How does an antibody grip a surface where acidic side chains and exposed backbone lie among aromatic rings and a methionine? This site on BrxF, a BREX-3 system P-loop-containing protein from Bacillota, is mostly strands and loops, and covering its oily patches also takes water away from polar groups that then need new partners.

All structures and changes in binding described here are computed predictions, with no measurement to confirm them.

The target sequence: MGKQISKYEYQKHGSCGLMKPIIFCGHNKELEKNAIALNVGIAGKLINAEPSRRSFKLPSIINTIIAEIPENSAIKDFDVLFNPDYQIDVLQLLIAACKKKEFAILWPGTYSDGKLMYAETGYSDFKIYDLDKYDVTCIV

The starting antibody Fv: VH: QVQLQESGPGLVKPSQTLSLTCSFSGFSLISNRHLLGWIRQPSGKGLEWLAYIRSDDAKTYNPSLKSRLTISKDTSKNQVSLKITSVTAADTAVYFCARSDNGRLDYWGQGTLVTVSS VL: DIQMTQSTSSLSASVGDRVTITCRASQRIDKFLAWYQQKPGKAVKLLIYYSSSLQSGVPSRFSGSGSGTDYTLTISSLQQEDFATYFCQQTDTKHRTFGQGTKLEIK

Modelled complex:
Amino acid sequence: MGKQISKYEYQKHGSCGLMKPIIFCGHNKELEKNAIALNVGIAGKLINAEPSRRSFKLPSIINTIIAEIPENSAIKDFDVLFNPDYQIDVLQLLIAACKKKEFAILWPGTYSDGKLMYAETGYSDFKIYDLDKYDVTCIV
Amino acid sequence: QVQLQESGPGLVKPSQTLSLTCSFSGFSLISNRHLLGWIRQPSGKGLEWLAYIRSDDAKTYNPSLKSRLTISKDTSKNQVSLKITSVTAADTAVYFCARSDNGRLDYWGQGTLVTVSS
Amino acid sequence: DIQMTQSTSSLSASVGDRVTITCRASQRIDKFLAWYQQKPGKAVKLLIYYSSSLQSGVPSRFSGSGSGTDYTLTISSLQQEDFATYFCQQTDTKHRTFGQGTKLEIK
Repeated sequence: MGKQISKYEYQKHGSCGLMKPIIFCGHNKELEKNAIALNVGIAGKLINAEPSRRSFKLPSIINTIIAEIPENSAIKDFDVLFNPDYQIDVLQLLIAACKKKEFAILWPGTYSDGKLMYAETGYSDFKIYDLDKYDVTCIV
Repeated sequence: QVQLQESGPGLVKPSQTLSLTCSFSGFSLISNRHLLGWIRQPSGKGLEWLAYIRSDDAKTYNPSLKSRLTISKDTSKNQVSLKITSVTAADTAVYFCARSDNGRLDYWGQGTLVTVSS
Repeated sequence: DIQMTQSTSSLSASVGDRVTITCRASQRIDKFLAWYQQKPGKAVKLLIYYSSSLQSGVPSRFSGSGSGTDYTLTISSLQQEDFATYFCQQTDTKHRTFGQGTKLEIK
């Protein structure tokens, strides 16, 4: 079950190695500057996989990429995962990866009313993630 | 910082084609997260959306104007362009470029006035 | 396309007043509604999205509410800088139509 906390509350307590992703939902210039962009790396590994097997390969691709980043890194720019052809739950994919090596997430969309959102209504890659259904912490 | 800057001809004669360019910075149209689009406002009137484009070249046009509109992008220059053919006095307006992020136009240009007059 | 109606085109108020601006959609839009502020000579500014979420940097005296077809923007204590024109926009469909605007003027 996910929860929302303020930036102030997060600064007081910090991370505690829960192996659960912490998701930054607002602007943070310093964190964005230091976060690791994943789109190019993911796309590069996907192009080596058979198109029909790409969705089944994504967990191993993500785990491989995460294994190569420093401990307690933040990730950004993973929009390629929202391709509707992959038919995956992107947030659940990242939760599973975080169990192997902890990282934070800069959300590539918006947060409103207990929901993480990506893309635009009327487009096939539009997604809503209800915070109540995911074991994450959102920093607002 | 996200910035958008419109440029246009200022004055266009009736029946000609109006061409507008939006130069943007502080973000890239690399993923389908953002739309870039055009909205216009005739003097003393409301806002009318015209067209949107996103990184995969998907385009959405206002149905009432669709036959006269063309939106395009040049990702190497961080520019989005709009053409409106066969203009009349009804096309006199301030034209805005704006970025959409999840259904919100969170950044707008200052607008550029285009007058259609002989 | 979904029509957005702001029934009041002009509204007069004084500094300190509580002001409510309404917007009605011709069909349900499931809270996919944004509010914008426009001042002459200035870029248009986003205030509210998803019916009630406040955009970063917008003063807390602005709030939004509504669901289904009926939506409101409220300014709890009007300030001098709040005299402007306010537009709603539905964002439920690709054809993201605007309301006609409500001009808020000094009484």

Antibody residues are marked HC (heavy chain) or LC (light chain), and unmarked residues belong to the target. Numbering is sequential along each chain and follows no antibody scheme. The starting design is the first running best.

## Round 1: LC 91

What does aspartate in place of LC Thr91 do in CDR-L3?

It is predicted to be tolerated, and the running best stays. Both residues hydrogen-bond to target Thr121 through their backbone, which may explain why the side chain matters little.

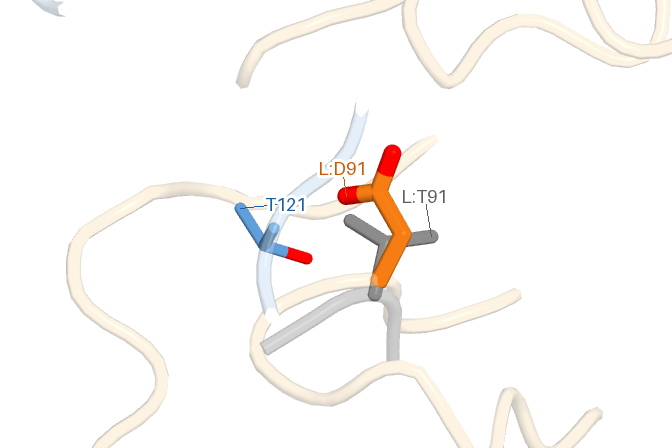
Aspartate in place of LC Thr91 near Thr121, with the old side chain gray, the new one orange and the target blue. The close-ups each come from a single predicted structure, whose polar contacts are dashed; the discussion ignores those that don't recur across predictions.

## Round 2: HC 102

How does isoleucine in place of HC Asn102 fare in CDR-H3?

Computed binding holds about level, and the edit is not kept. Hydrogen bonds to Thr110 and the Ala119 backbone disappear, but isoleucine still rests against Thr110 and Met117 and also reaches Phe126. Added nonpolar contact may offset the polar losses.

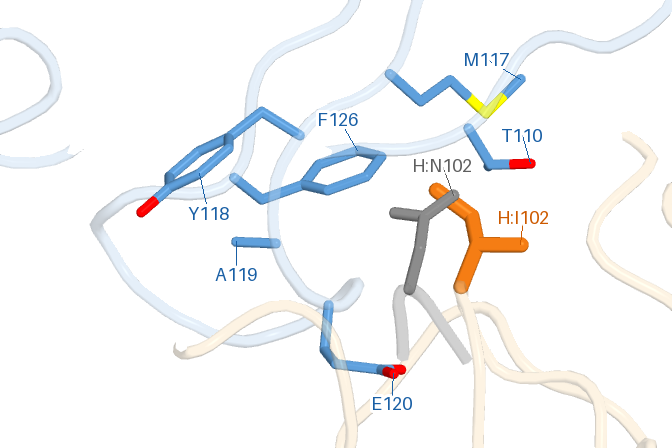
Isoleucine in place of HC Asn102, with target Thr110, Met117, Ala119 and Phe126.

## Round 3: HC 31

What follows from glutamate in place of HC Ser31 in CDR-H1?

The predicted effect is neutral, so serine stays. Serine hydrogen-bonds to Asp79 in a target helix, whereas glutamate only grazes Asp79 and Asn39. That bond appears dispensable.

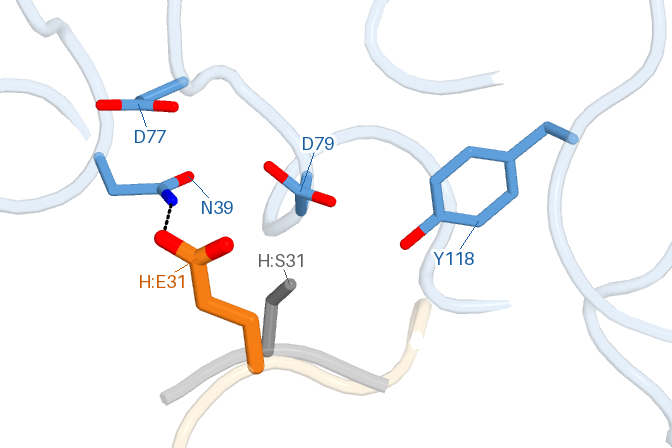
Glutamate in place of HC Ser31, with target Asn39, Asp77, Asp79 and Tyr118.

## Round 4: LC 94

Does asparagine in place of LC Lys94 matter in CDR-L3?

It is about equal by the score and is not adopted. Lysine lies against Gly122, and asparagine touches both Gly122 and Tyr123. With no salt bridge here, the charge probably contributes little.

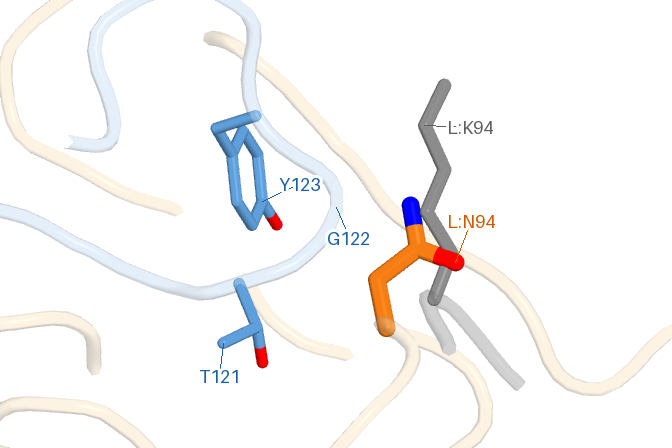
Asparagine in place of LC Lys94, with target Thr121, Gly122 and Tyr123.

## Round 5: LC 49

What about valine in place of LC Tyr49 in the framework?

The edit is predicted to be tolerated, without displacing the running best. Tyrosine only brushes Tyr111 and Ser112, and valine still brushes Ser112, so there seems little contact to lose.

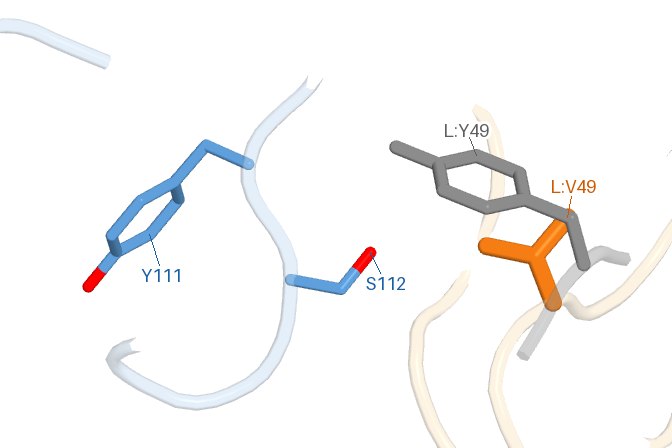
Valine in place of LC Tyr49, with target Tyr111 and Ser112.

## Round 6: HC 35

How does CDR-H1 take proline in place of HC Leu35?

Computed binding hardly moves, and leucine stays. Leucine touches Glu120 and Tyr123, while proline reaches only Glu120. That glutamate loses a hydrogen bond from HC Asn102 but gains one from HC Tyr52, perhaps evening the balance.

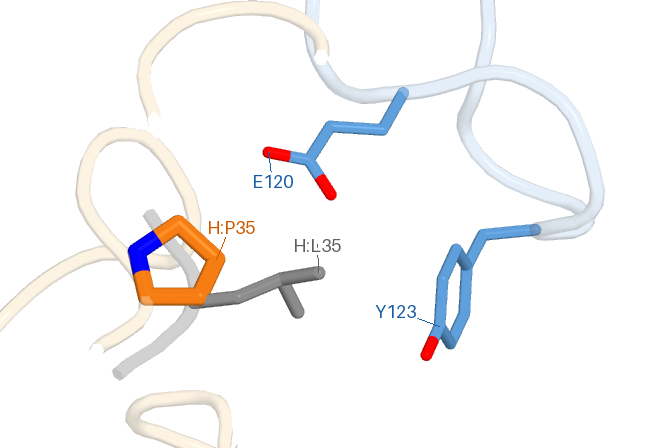
Proline in place of HC Leu35, with target Glu120 and Tyr123.

## Round 7: HC 32

What comes of arginine in place of HC Asn32 in CDR-H1?

Predicted binding is about unchanged, and the edit is dropped. Asparagine skims the target, whereas arginine forms a salt bridge with Asp125. HC Asn102 meanwhile trades its bonds to Thr110 and Glu120 for one to the Pro108 backbone, which may cancel any gain.

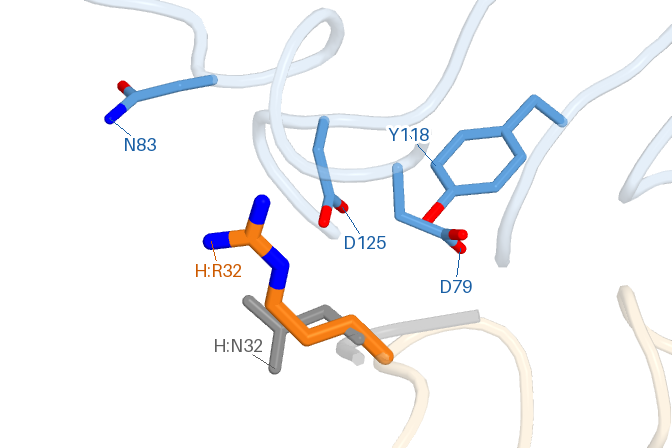
Arginine in place of HC Asn32, with target Asp79, Asn83, Tyr118 and Asp125.

## Round 8: HC 102

What does aspartate in place of HC Asn102 do in CDR-H3?

It is predicted to be severely damaging and is rejected. No reliable model of the complex emerges, so its contacts are unknown. Asparagine bonds to Thr110, the Ala119 backbone and, through its own backbone, Glu120. Since isoleucine is tolerated, negative charge near Glu120 is a likelier cause than loss of the amide.

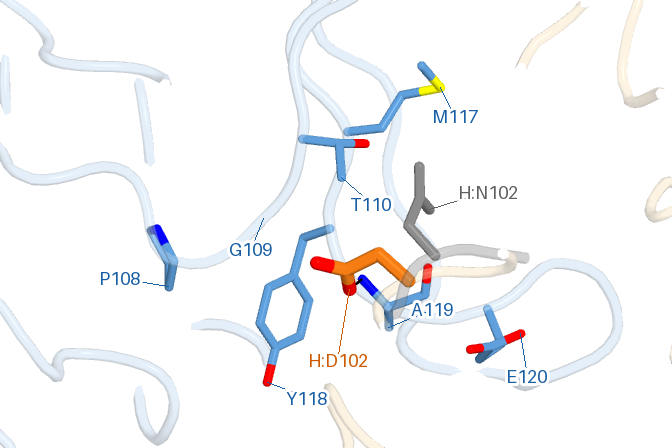
Aspartate in place of HC Asn102, with target Thr110, Met117, Ala119 and Glu120.

## Round 9: LC 96

How does glutamine in place of LC Arg96 fare in CDR-L3?

The predicted effect is neutral, and arginine stays. Arginine makes a salt bridge with Glu120 and a hydrogen bond to the Thr121 backbone, while glutamine scarcely reaches Glu120. Stripping water from two charges may cost about as much as their pairing returns.

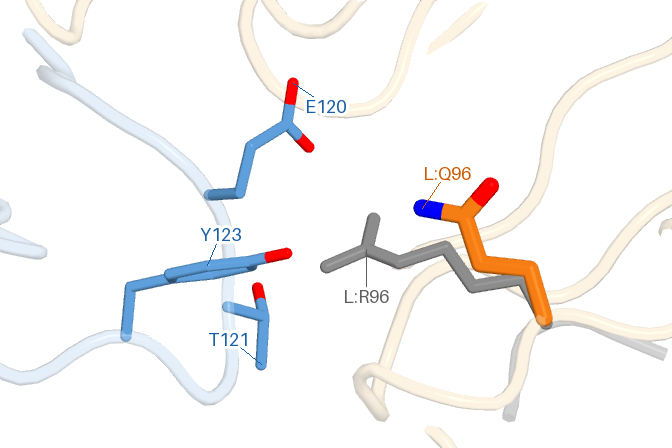
Glutamine in place of LC Arg96, with target Glu120, Thr121 and Tyr123.

## Round 10: HC 34

What follows from glutamine in place of HC His34 in CDR-H1?

Computed binding goes up, making this the running best. Neither residue has a steady hold on the target, so the effect is presumably indirect. Neighbouring HC Arg33 gains salt bridges with Asp77 and Asp79, suggesting a shift in the loop. HC Asn102 also bonds to the Pro108 backbone, giving up its bonds to Thr110 and Glu120.

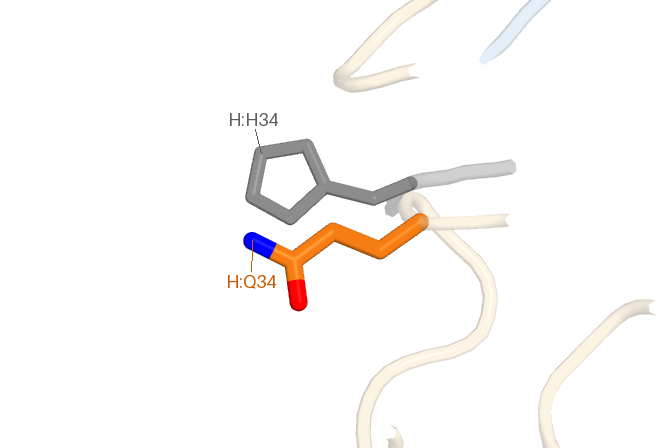
Glutamine in place of HC His34, with no target residue near enough to draw.

## Round 11: LC 92

Does leucine in place of LC Asp92 matter in CDR-L3?

It is predicted to strengthen binding and joins the running best. Its backbone hydrogen bond to Thr121 persists, and HC Arg33 gains contact with Ala119. The local contacts do not explain the gain, though removing a negative charge near an acidic surface could help.

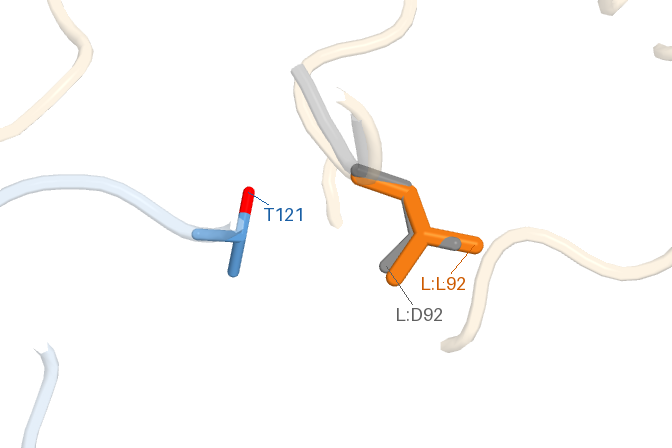
Leucine in place of LC Asp92, with target Thr121.

## Round 12: LC 96

What about aspartate in place of LC Arg96 in CDR-L3?

Computed binding goes down, so arginine remains. The salt bridge with Glu120 vanishes, aspartate finds no lasting target contact, and HC Leu35 also loses touch with Glu120. Glutamine gives up that bridge harmlessly in the starting design, which points to charge repulsion here.

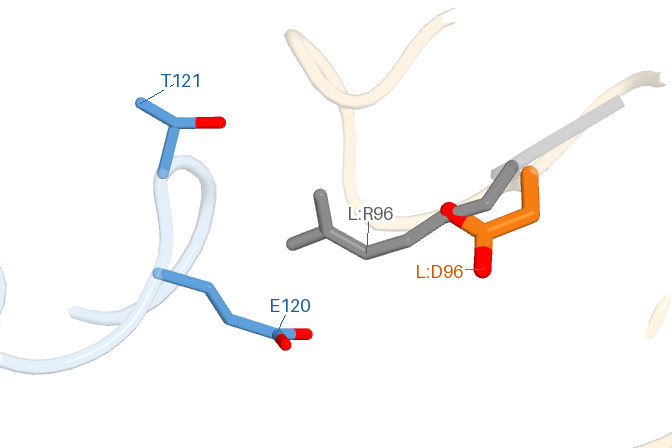
Aspartate in place of LC Arg96, with target Glu120 and Thr121.

## Round 13: LC 32

How does CDR-L1 take tryptophan in place of LC Phe32?

The edit is predicted to weaken binding greatly and is discarded. Tryptophan keeps phenylalanine's contacts with Thr121 and Phe126 and adds Met117, while LC Arg96 fits less closely against Glu120. These changes do not explain so large a loss, although the bigger ring may crowd the interface.

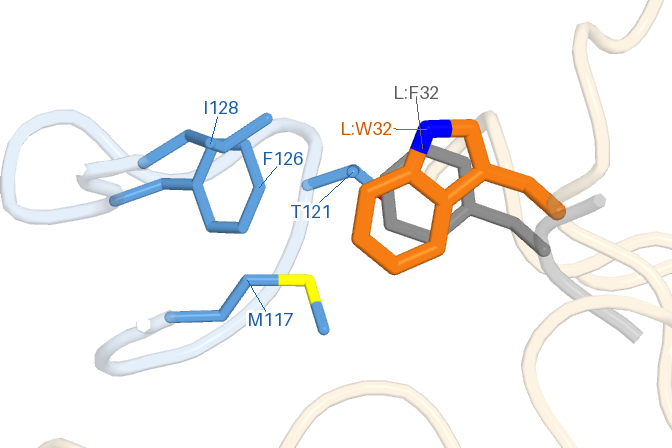
Tryptophan in place of LC Phe32, with target Met117, Thr121, Phe126 and Ile128.

## Round 14: HC 103

What comes of asparagine in place of HC Gly103 in CDR-H3?

It is predicted to be advantageous and is carried forward. In the running best, glycine only grazes Ala119 and Glu120. Asparagine settles against Thr121 and hydrogen-bonds to its side chain and backbone, while the backbones of HC Asn102 and HC Asn103 bond to Glu120. An amide can both donate and accept hydrogen bonds, which probably suits this polar loop.

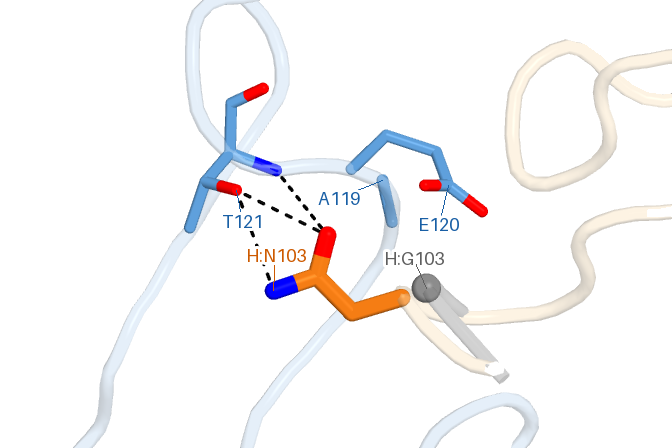
Asparagine in place of HC Gly103, with target Ala119, Glu120 and Thr121.

## Round 15: HC 54

What does tyrosine in place of HC Arg54 do in CDR-H2?

The predicted effect is negative, and the running best stands. Tyrosine keeps contact with Tyr123, adds Gly122 and bonds to the Thr121 backbone, but loses the salt bridge with Asp125. HC Arg33 takes over that bridge, abandoning its bonds to Asp79 and Pro108, and HC Ser31 loses its bond to Asp79. The rearrangement may cost more than it returns.

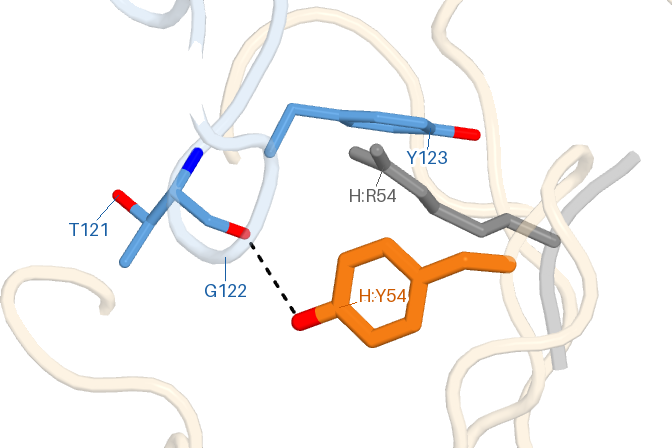
Tyrosine in place of HC Arg54, with the old binder laid onto the new pose beside target Thr121, Gly122 and Tyr123.

## Round 16: HC 33

How does histidine in place of HC Arg33 fare in CDR-H1?

It is predicted to be tolerated but is not kept. The salt bridge with Asp79 becomes a hydrogen bond, and the Pro108 contacts are lost, as is HC Ser31's bond to Asp79. Histidine still lies against Tyr118 and Ala119, apparently preserving enough of arginine's role.

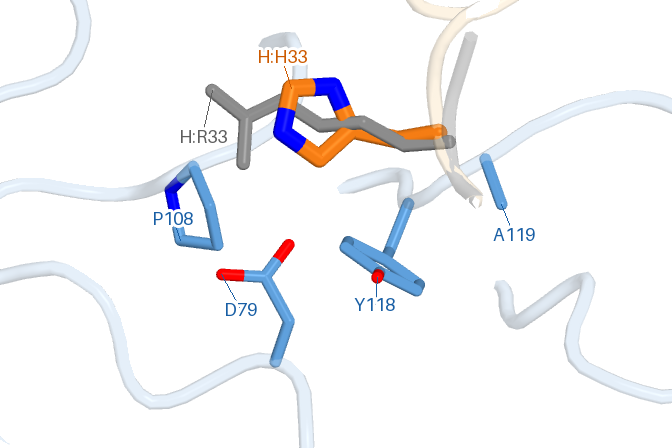
Histidine in place of HC Arg33, with target Asp79, Pro108, Tyr118 and Ala119.

## Round 17: LC 51

What follows from alanine in place of LC Ser51 in CDR-L2?

Computed binding stays about the same, and serine remains. Neither residue touches the target consistently, so the hydroxyl probably offers it little.

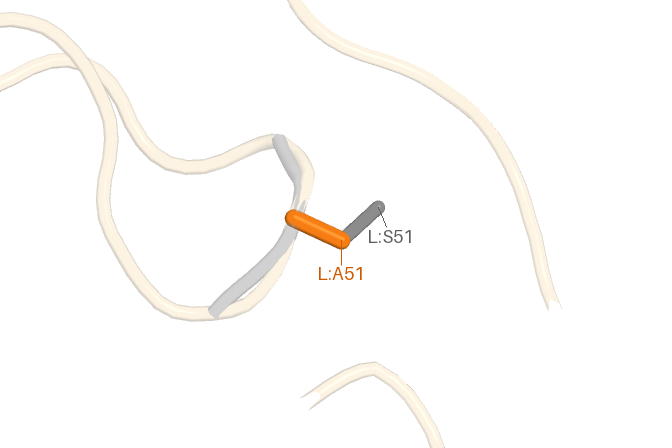
Alanine in place of LC Ser51, with no target residue near enough to draw.

## The overall best

Which design comes out ahead?

It carries glutamine in place of HC His34, leucine in place of LC Asp92 and asparagine in place of HC Gly103. It is far superior to the start by the score, and its interface is modelled with confidence.

Its sequence: VH: QVQLQESGPGLVKPSQTLSLTCSFSGFSLISNRQLLGWIRQPSGKGLEWLAYIRSDDAKTYNPSLKSRLTISKDTSKNQVSLKITSVTAADTAVYFCARSDNNRLDYWGQGTLVTVSS VL: DIQMTQSTSSLSASVGDRVTITCRASQRIDKFLAWYQQKPGKAVKLLIYYSSSLQSGVPSRFSGSGSGTDYTLTISSLQQEDFATYFCQQTLTKHRTFGQGTKLEIK

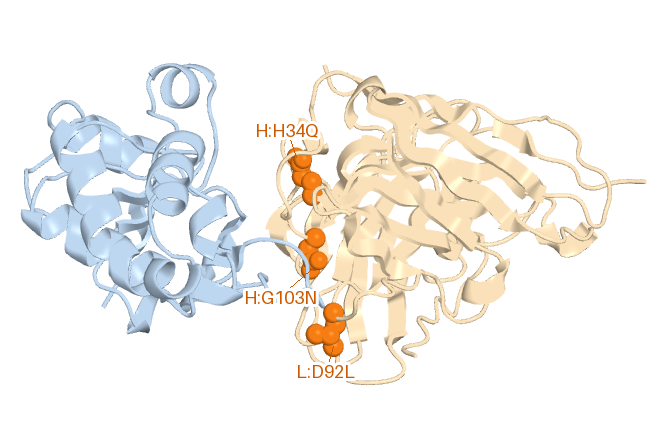
The whole final complex, with the target pale blue, the binder pale orange and the side chains that differ from the start as orange spheres.

What does this target want from a binder?

The predictions favor neutral hydrogen-bonding partners for the loop around Glu120 and Thr121, especially asparagine at HC 103, while HC 102 accepts asparagine or isoleucine. Around this core they favor arginine at HC 54 for Asp125, arginine or histidine at HC 33 for Asp79 and Tyr118, and phenylalanine at LC 32 against Thr121 and Phe126. Glutamine at HC 34 and leucine at LC 92 raise computed binding without new contacts of their own.

The predictions disfavor aspartate near Glu120, at HC 102 or LC 96, although acidic residues are tolerated at LC 91 and HC 31. They also disfavor tryptophan at LC 32 and tyrosine at HC 54, even though both touch additional target residues.